The target was a 3-hydroxyacyl-ACP dehydratase from Elusimicrobiaceae, a type of enzyme that removes water from intermediates in fatty acid synthesis.

Target sequence: MSLETALKNCFTGRRENRFLYLIPPGFPAFEGHFPGNPLLPAVCQTGLCADALSRQEGKPLEISAVARAKFMRPVLPGAQVQITLTPRPDGKTLCELADPISGQKFSQIIVQVKERV

The site lay across the target's strand residues Phe11 to Arg15 and Arg18 to Leu22. It was bordered by a helix ending at Cys10, the loop at Pro24 and Pro25, and a patch comprising Gln80, Pro100 and Ile101. The binder was a 119-residue nanobody, numbered here sequentially along the chain rather than by an antibody convention.

Starting binder: QVKLQESGGGLVQPGESLTLSCAVSVRLNSDYAMGWYRQAPGKQREMVASILSNGGIFYLDSVKGRFTVSRDNTKNTVKLQMNSLKPEDTAIYYCNAFYFEDDVVRNYWGQGTQVTVSS

Backbone model:
Amino acid sequence: MSLETALKNCFTGRRENRFLYLIPPGFPAFEGHFPGNPLLPAVCQTGLCADALSRQEGKPLEISAVARAKFMRPVLPGAQVQITLTPRPDGKTLCELADPISGQKFSQIIVQVKERV
Amino acid sequence: QVKLQESGGGLVQPGESLTLSCAVSVRLNSDYAMGWYRQAPGKQREMVASILSNGGIFYLDSVKGRFTVSRDNTKNTVKLQMNSLKPEDTAIYYCNAFYFEDDVVRNYWGQGTQVTVSS
């Protein structure tokens, strides 16, 4: 199973520009990242952003650039994650990952995407 | 308000089986991510099994092949079949519902049911 498919399988709900994911303890990317302190890698977080954008636009999208990324709190095994997508004037998208209940931010990632051919 | 009521816990011997049931106070539909979590003394609560709104099912690695989660939307229940129980499965087991209720994300928990596997 590809990492992209594994990320898509974590999706569990949408309301307008907000997308819910559940990151299982056995998610493949936790292996080796890091021993004794498993954290969801940055590439998986940008992958979730691409998945959320693909669902919003109704077509397969992939990351073409990450303009900026800020990681405030780790995404741990079993985490509940809300992604909020906000369009920017420059055509990029602000992707905010947060705990959907507490509102505490995991990351803020500004991405540019392109259609996957 | 959604209320979750667990039942089916108890004291069993290693290798025995239990079925946990979670009664949901509202009509259960596919929009809900439903799951079972457990917390052993001195440990953090951990996800044991979940059924996502898309029908995907996740299991904790240590219970794969022994536990089966299912939901019956017509009976408003979520079940956890626990086979080949081991002492390390001893914990309080909680039912969880995670979903959008209108524009608000809700994370509902039951009160828990104790499972004790003696040696």

At the outset, the binder's CDR2 sat near target Cys10, Thr12 and Pro24, while CDR3 covered Leu20 and reached Arg15. All structures and binding effects described here were computed, not measured.

## Candidate 1: position 106

The binder was changed by serine in place of Arg106, and the predicted result was a large impairment. This CDR3 arginine had only grazed target Ile101, and serine made no lasting contact. Binder Ser53 also lost backbone hydrogen bonds with target Thr12. The local contacts did not explain so large an effect, though arginine may have helped through its charge or by supporting the loop.

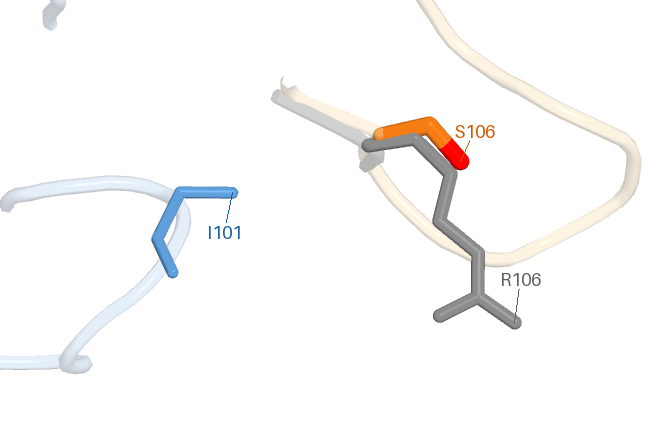
Serine (orange) in place of binder Arg106 (gray), with target Ile101 (blue). These views use one predicted model apiece and draw its polar contacts as dashes; the text goes by what most predictions agree on, which may be fewer bonds.

## Candidate 2: position 98

Versus the running best, still the starting design, tyrosine in place of Phe98 was predicted to bind far worse. The CDR3 phenylalanine had rested against target Thr12, Leu20, Gln80 and Pro100, whereas the variant could not be placed reliably. The added hydroxyl may have found neither room nor a hydrogen-bond partner there.

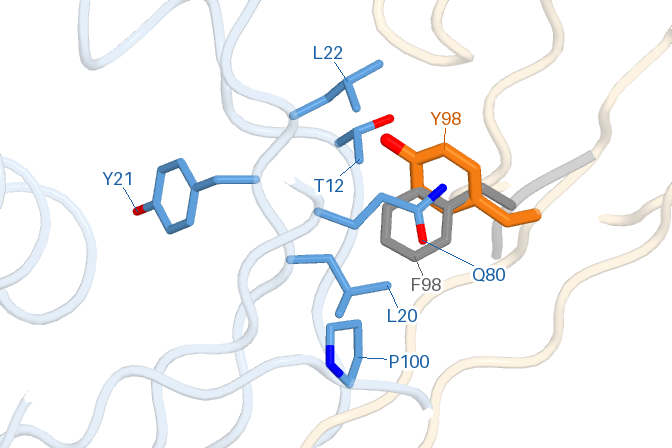
Tyrosine in place of Phe98, overlaid on the earlier pose, with target Thr12, Leu20, Gln80 and Pro100.

## Candidate 3: positions 96, 98 and 99

When the binder took on histidine in place of Asn96, methionine in place of Phe98 and leucine in place of Tyr99, its predicted engagement was severely impaired. No trustworthy binding mode emerged. Asn96 and Tyr99 had only skimmed target Gln80 and Leu20, respectively, so losing the well-packed Phe98 ring was a plausible cause, but the replacements could not be separated.

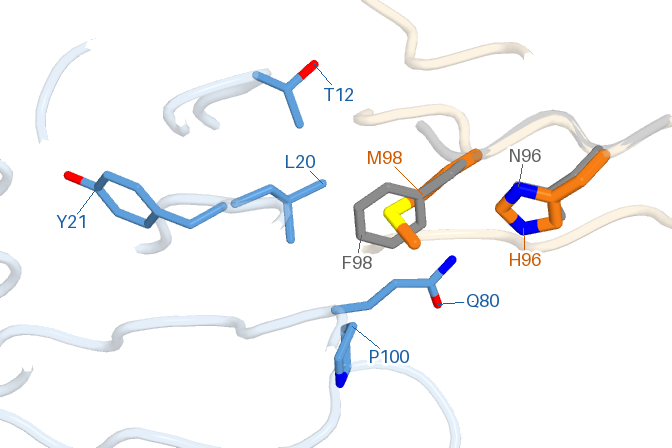
Methionine in place of Phe98 and histidine in place of Asn96, overlaid on the earlier pose, with target Thr12, Leu20, Gln80 and Pro100.

## Candidate 4: position 54

The model suggested that serine in place of Asn54 enhanced recognition of the target. In CDR2, asparagine had hydrogen-bonded to the backbone of target Phe11. Serine bonded to the backbones of both Asn9 and Phe11, lay against both residues and added a main-chain bond with Phe11. Its shorter polar side chain probably let the loop settle closer. This became the running best.

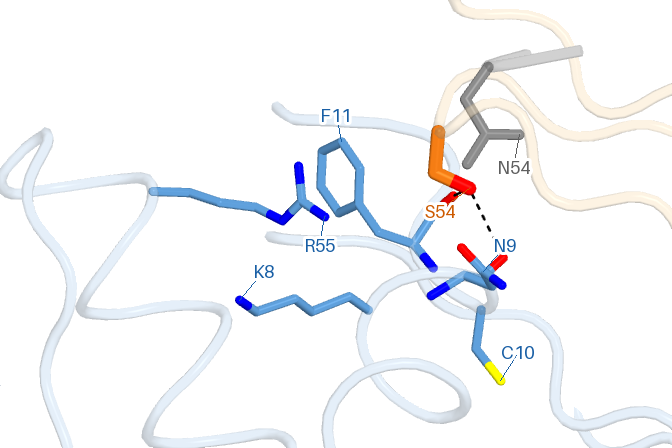
Serine in place of Asn54, with target Asn9, Cys10 and Phe11.

## Candidate 5: position 100

Once tryptophan was introduced in place of Phe100, the nanobody became a much weaker binder in the prediction. This CDR3 phenylalanine had lain across target Gly13, Arg14, Arg15, Arg18 and Leu20. Tryptophan reached all but Gly13, while binder Ala33 lost target Thr12 and binder Leu52 lost Cys10. The larger ring may have shifted how the whole binder sat.

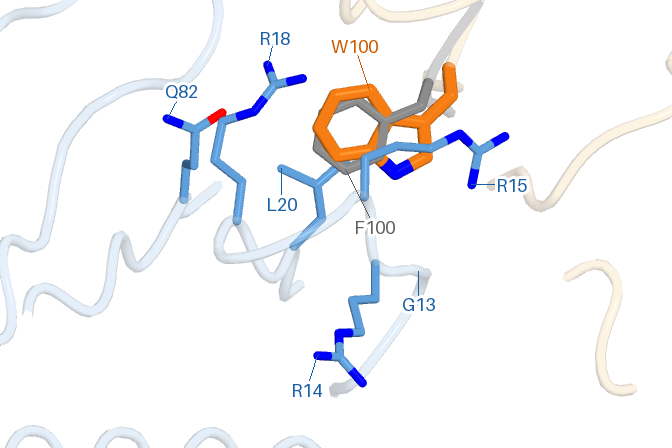
Tryptophan in place of Phe100, with target Gly13, Arg14, Arg15, Arg18 and Leu20.

## Candidate 6: position 99

The next change was glycine in place of Tyr99, and what followed was a predicted loss of binding. Both residues merely brushed target Leu20, but in CDR2, Ser53 and Ser54 lost main-chain bonds to target Thr12 and Phe11. A flexible glycine between Phe98 and Phe100 may have loosened the segment that presented both rings.

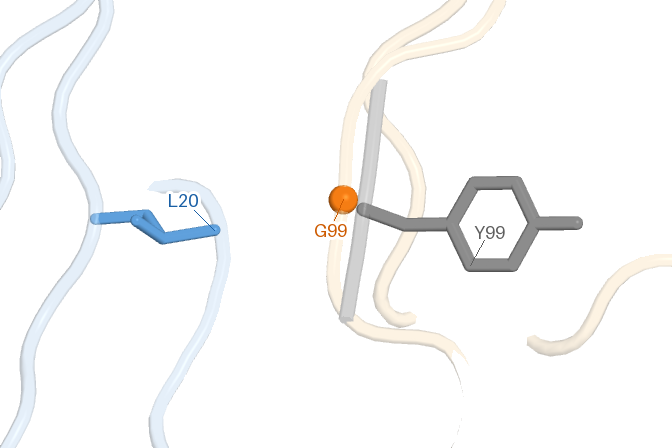
Glycine in place of Tyr99, with target Leu20.

## Candidate 7: positions 58, 102 and 105

Against the running best, a design with tyrosine in place of Phe58, glycine in place of Asp102 and proline in place of Val105 was computed to bind better. In CDR2, residue 58 kept target Pro24 and traded Asn9 and Cys10 for Phe27. In CDR3, Gly102 retained the backbone hydrogen bond to target Arg15, which needed no side chain, and Pro105 kept Leu20 and Pro100 but released Ile101.

Binder Phe100 also gained a backbone bond to Arg15, and Leu52 reached Pro24. Glycine and proline may have favored a suitable turn in CDR3, although this candidate could not apportion credit. All three replacements joined Ser54 in the new running best.

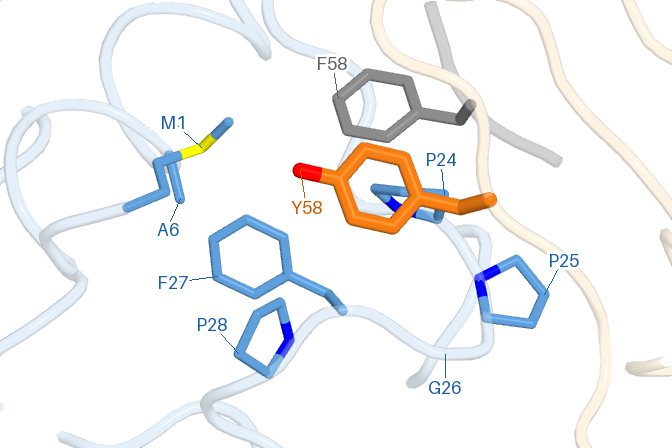
Tyrosine in place of Phe58, with target Pro24, Pro25 and Phe27.

## Candidate 8: positions 31, 98 and 102

With glutamate in place of Asp31, alanine in place of Phe98 and arginine in place of Gly102, engagement was expected to be greatly impaired. The model found no dependable pose. Asp31, in CDR1, had hardly met target Thr12. Alanine removed the ring that had covered target Thr12 and Leu20, and Arg102 would have brought positive charge near target Arg15. Either could have contributed.

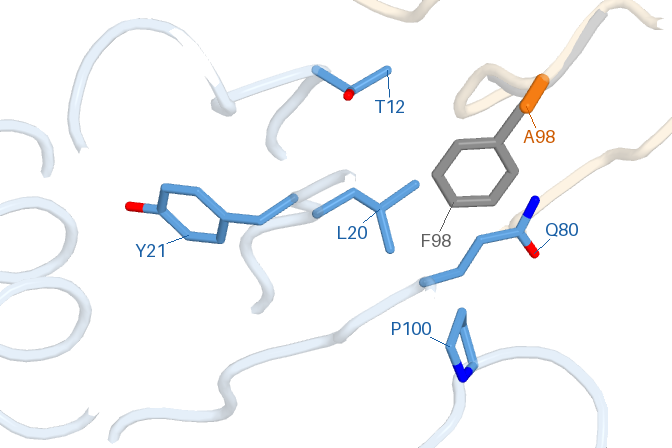
Alanine in place of Phe98, overlaid on the earlier pose, with target Thr12, Leu20, Gln80 and Pro100.

## Candidate 9: position 54

The calculation indicated that glycine in place of Ser54 strongly hindered recognition. Serine had nestled against target Asn9 and hydrogen-bonded to its backbone, while glycine held no persistent contact. Binder Tyr58 also lost target Phe27, and binder Asp103 lost its salt bridge to Arg15. Small size alone was evidently insufficient, and the hydroxyl probably helped anchor CDR2.

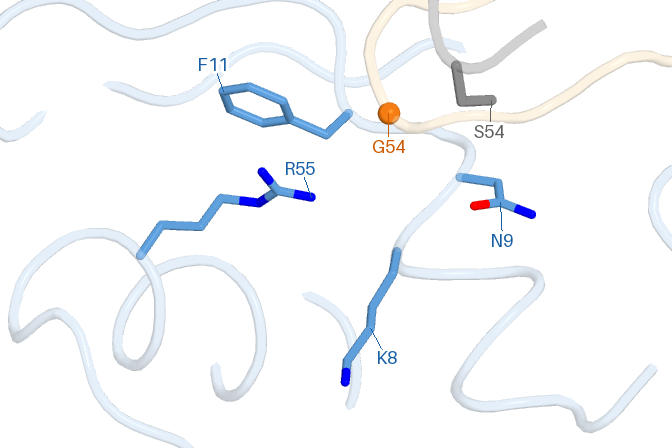
Glycine in place of Ser54, with target Asn9 and Phe11.

## Candidate 10: position 53

Once isoleucine stood in place of Ser53, the modelled binder was neither appreciably tighter nor weaker. In the running best, this CDR2 serine only glanced off target Phe11 and Thr12. Isoleucine leaned on Thr12, but the extra packing brought no evident benefit, and serine stayed.

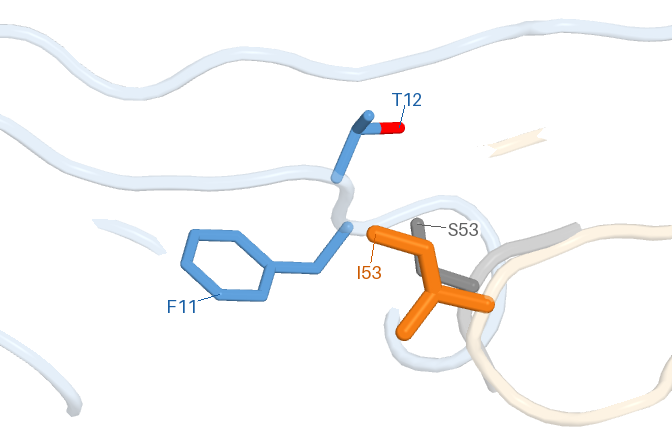
Isoleucine in place of Ser53, with target Phe11 and Thr12.

## Candidate 11: position 33

The binder was altered by glycine in place of Ala33, and predicted binding declined. This CDR1 alanine had lightly touched target Thr12 and Leu22, and glycine grazed only Thr12. Binder Ser53 and Ser54 gained hydrogen bonds, but Leu52 and Tyr58 lost target Pro24 and Phe27, respectively, and Phe100 lost its backbone bond to Arg15. The methyl group may have helped keep the neighboring loops in register.

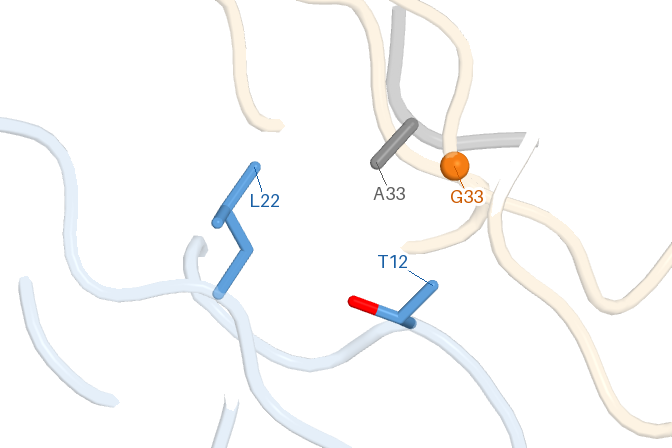
Glycine in place of Ala33, with target Thr12 and Leu22.

## Candidate 12: position 58

Compared with the running best, phenylalanine in place of Tyr58 was predicted to bind worse. The ring kept target Pro24 but exchanged Phe27 for Asn9. Binder Ser54 regained target Phe11, while Leu52 lost Pro24 and the Asp103 salt bridge disappeared. This reversal isolated one replacement from candidate 7 and supported a contribution from tyrosine. Its hydroxyl may have steered the ring toward Phe27, though no hydrogen bond was seen.

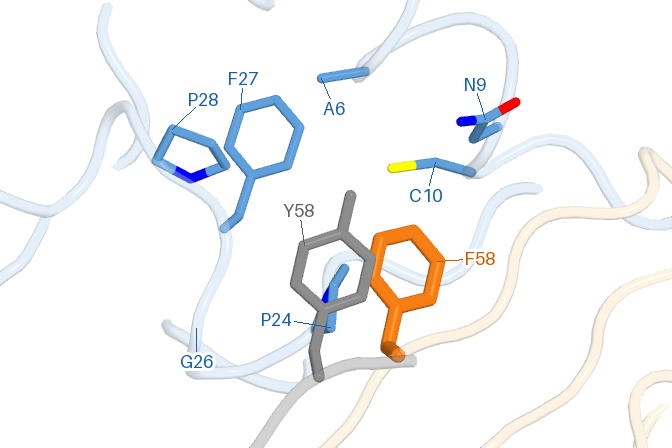
Phenylalanine in place of Tyr58, with target Asn9, Pro24 and Phe27.

## Candidate 13: position 106

When the binder took on aspartate in place of Arg106, its computed engagement fell sharply. Both side chains were only in marginal contact with target Ile101, although binder Phe98 lost target Thr12. As with serine, direct contacts explained little. Both replacements removed a long, positive side chain that may have stabilized the otherwise acidic CDR3.

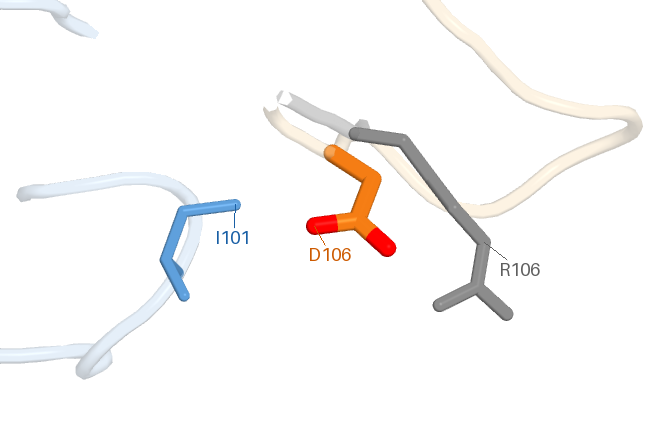
Aspartate in place of Arg106, with target Ile101.

## Candidate 14: position 105

The model suggested that leucine in place of Pro105 greatly hindered recognition. Leucine kept proline's contacts with target Leu20 and Pro100 and added Ile101. However, binder Phe98 lost target Thr12, and Phe100 lost its backbone bond to Arg15. The longer, more flexible residue may have disturbed the shape of CDR3, outweighing the extra hydrophobic contact.

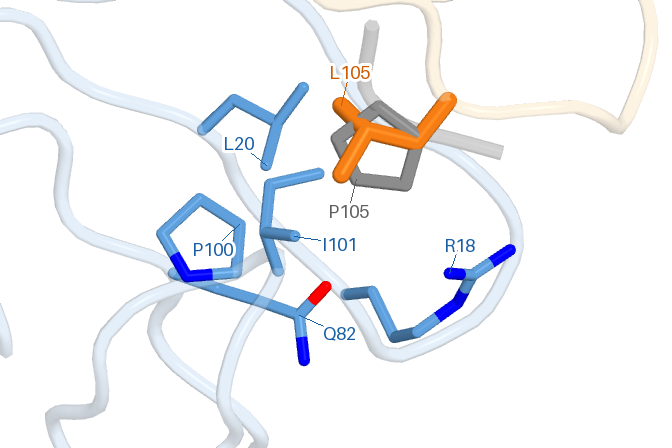
Leucine in place of Pro105, with target Leu20, Pro100 and Ile101.

## Candidate 15: positions 52, 53 and 100

Once methionine in place of Leu52, isoleucine in place of Ser53 and tryptophan in place of Phe100 were introduced, the nanobody became a weaker binder by prediction. Met52 preserved the CDR2 contacts with target Cys10, Leu22 and Pro24, and Ile53 rested on Thr12. Trp100 covered the same residues as phenylalanine but swapped the backbone bond with Arg15 for a hydrogen bond to the Gly13 backbone. The earlier single replacements cast suspicion on tryptophan, but methionine was never tested alone.

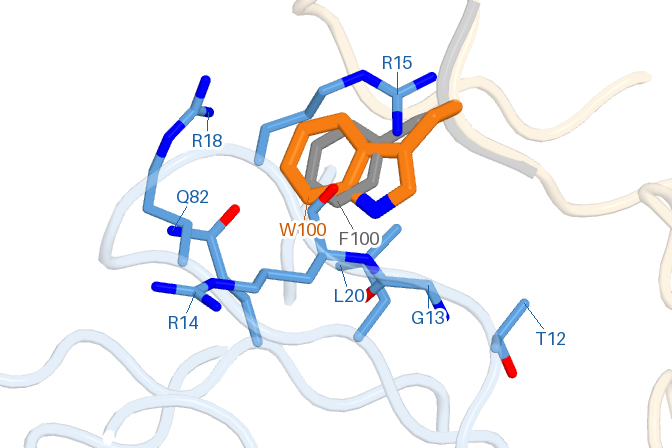
Tryptophan in place of Phe100, with target Gly13, Arg14, Arg15, Arg18 and Leu20.

## Candidate 16: positions 58, 99 and 107

The binder was changed by threonine in place of Tyr58, tryptophan in place of Tyr99 and glycine in place of Asn107, and a large predicted impairment followed. Thr58 kept target Pro24 but lost Phe27, and Trp99 remained peripheral. Gly107 gave up the CDR3 asparagine's hydrogen bond to target Gln80, and binder Ser54 lost its bond to Asn9. Both ends of the interface seemed to suffer, and no single replacement could be blamed.

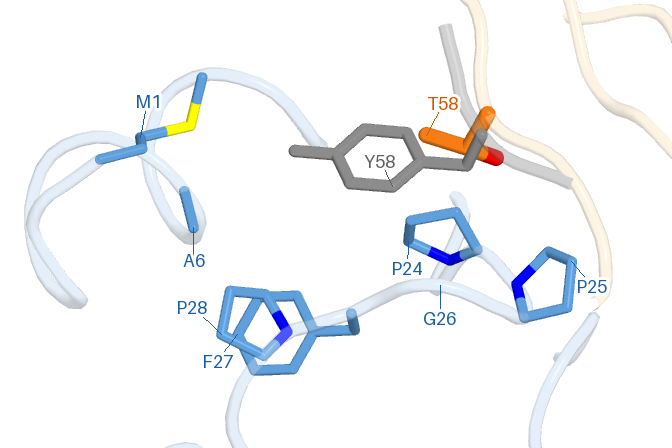
Threonine in place of Tyr58, with target Pro24, Pro25 and Phe27.

## What the target wanted

The best design overall was candidate 7, carrying Ser54, Tyr58, Gly102 and Pro105. It had a confidently modelled interface and was predicted to bind far better than the starting design.

Final binder: QVKLQESGGGLVQPGESLTLSCAVSVRLNSDYAMGWYRQAPGKQREMVASILSSGGIYYLDSVKGRFTVSRDNTKNTVKLQMNSLKPEDTAIYYCNAFYFEGDVPRNYWGQGTQVTVSS

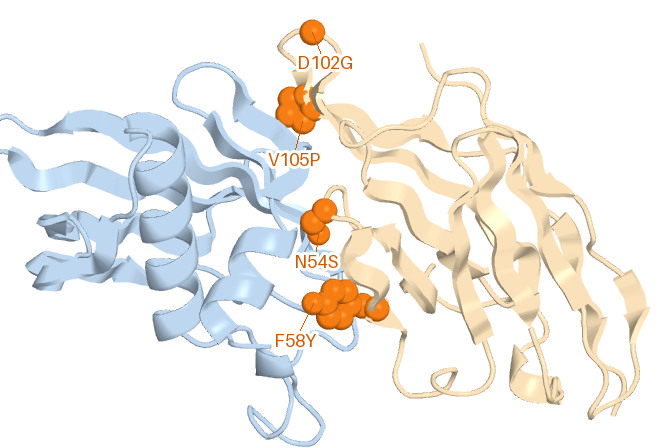
The final complex, with the target in pale blue, the binder in pale orange and the side chains that differ from the start as orange spheres.

In CDR3, the predictions favored phenylalanine at 98, against target Thr12, Leu20, Gln80 and Pro100, and at 100, across Gly13 to Arg15, Arg18 and Leu20. They favored proline over leucine at 105. Gly102 suited the backbone bond to target Arg15, though it was never isolated. The best design also kept binder Asp103 paired with Arg15 and Asn107 bonded to Gln80, neither tested alone.

In CDR2, the predictions favored a small hydroxyl side chain at 54, beside the target's Asn9 backbone, and tyrosine at 58, against Pro24 and Phe27. Binder Leu52 and the framework residues Met47 and Leu60 supplied hydrophobic packing around target Leu22 to Pro25, while position 53 accepted serine or isoleucine.

The predictions argued against enlarging or removing the Phe98 ring, enlarging Phe100, putting glycine at 33, 54 or 99, and shortening Arg106 to serine or aspartate. Extra contacts did not ensure better predicted binding, and residues that scarcely met the target still mattered, probably by holding the loops in shape.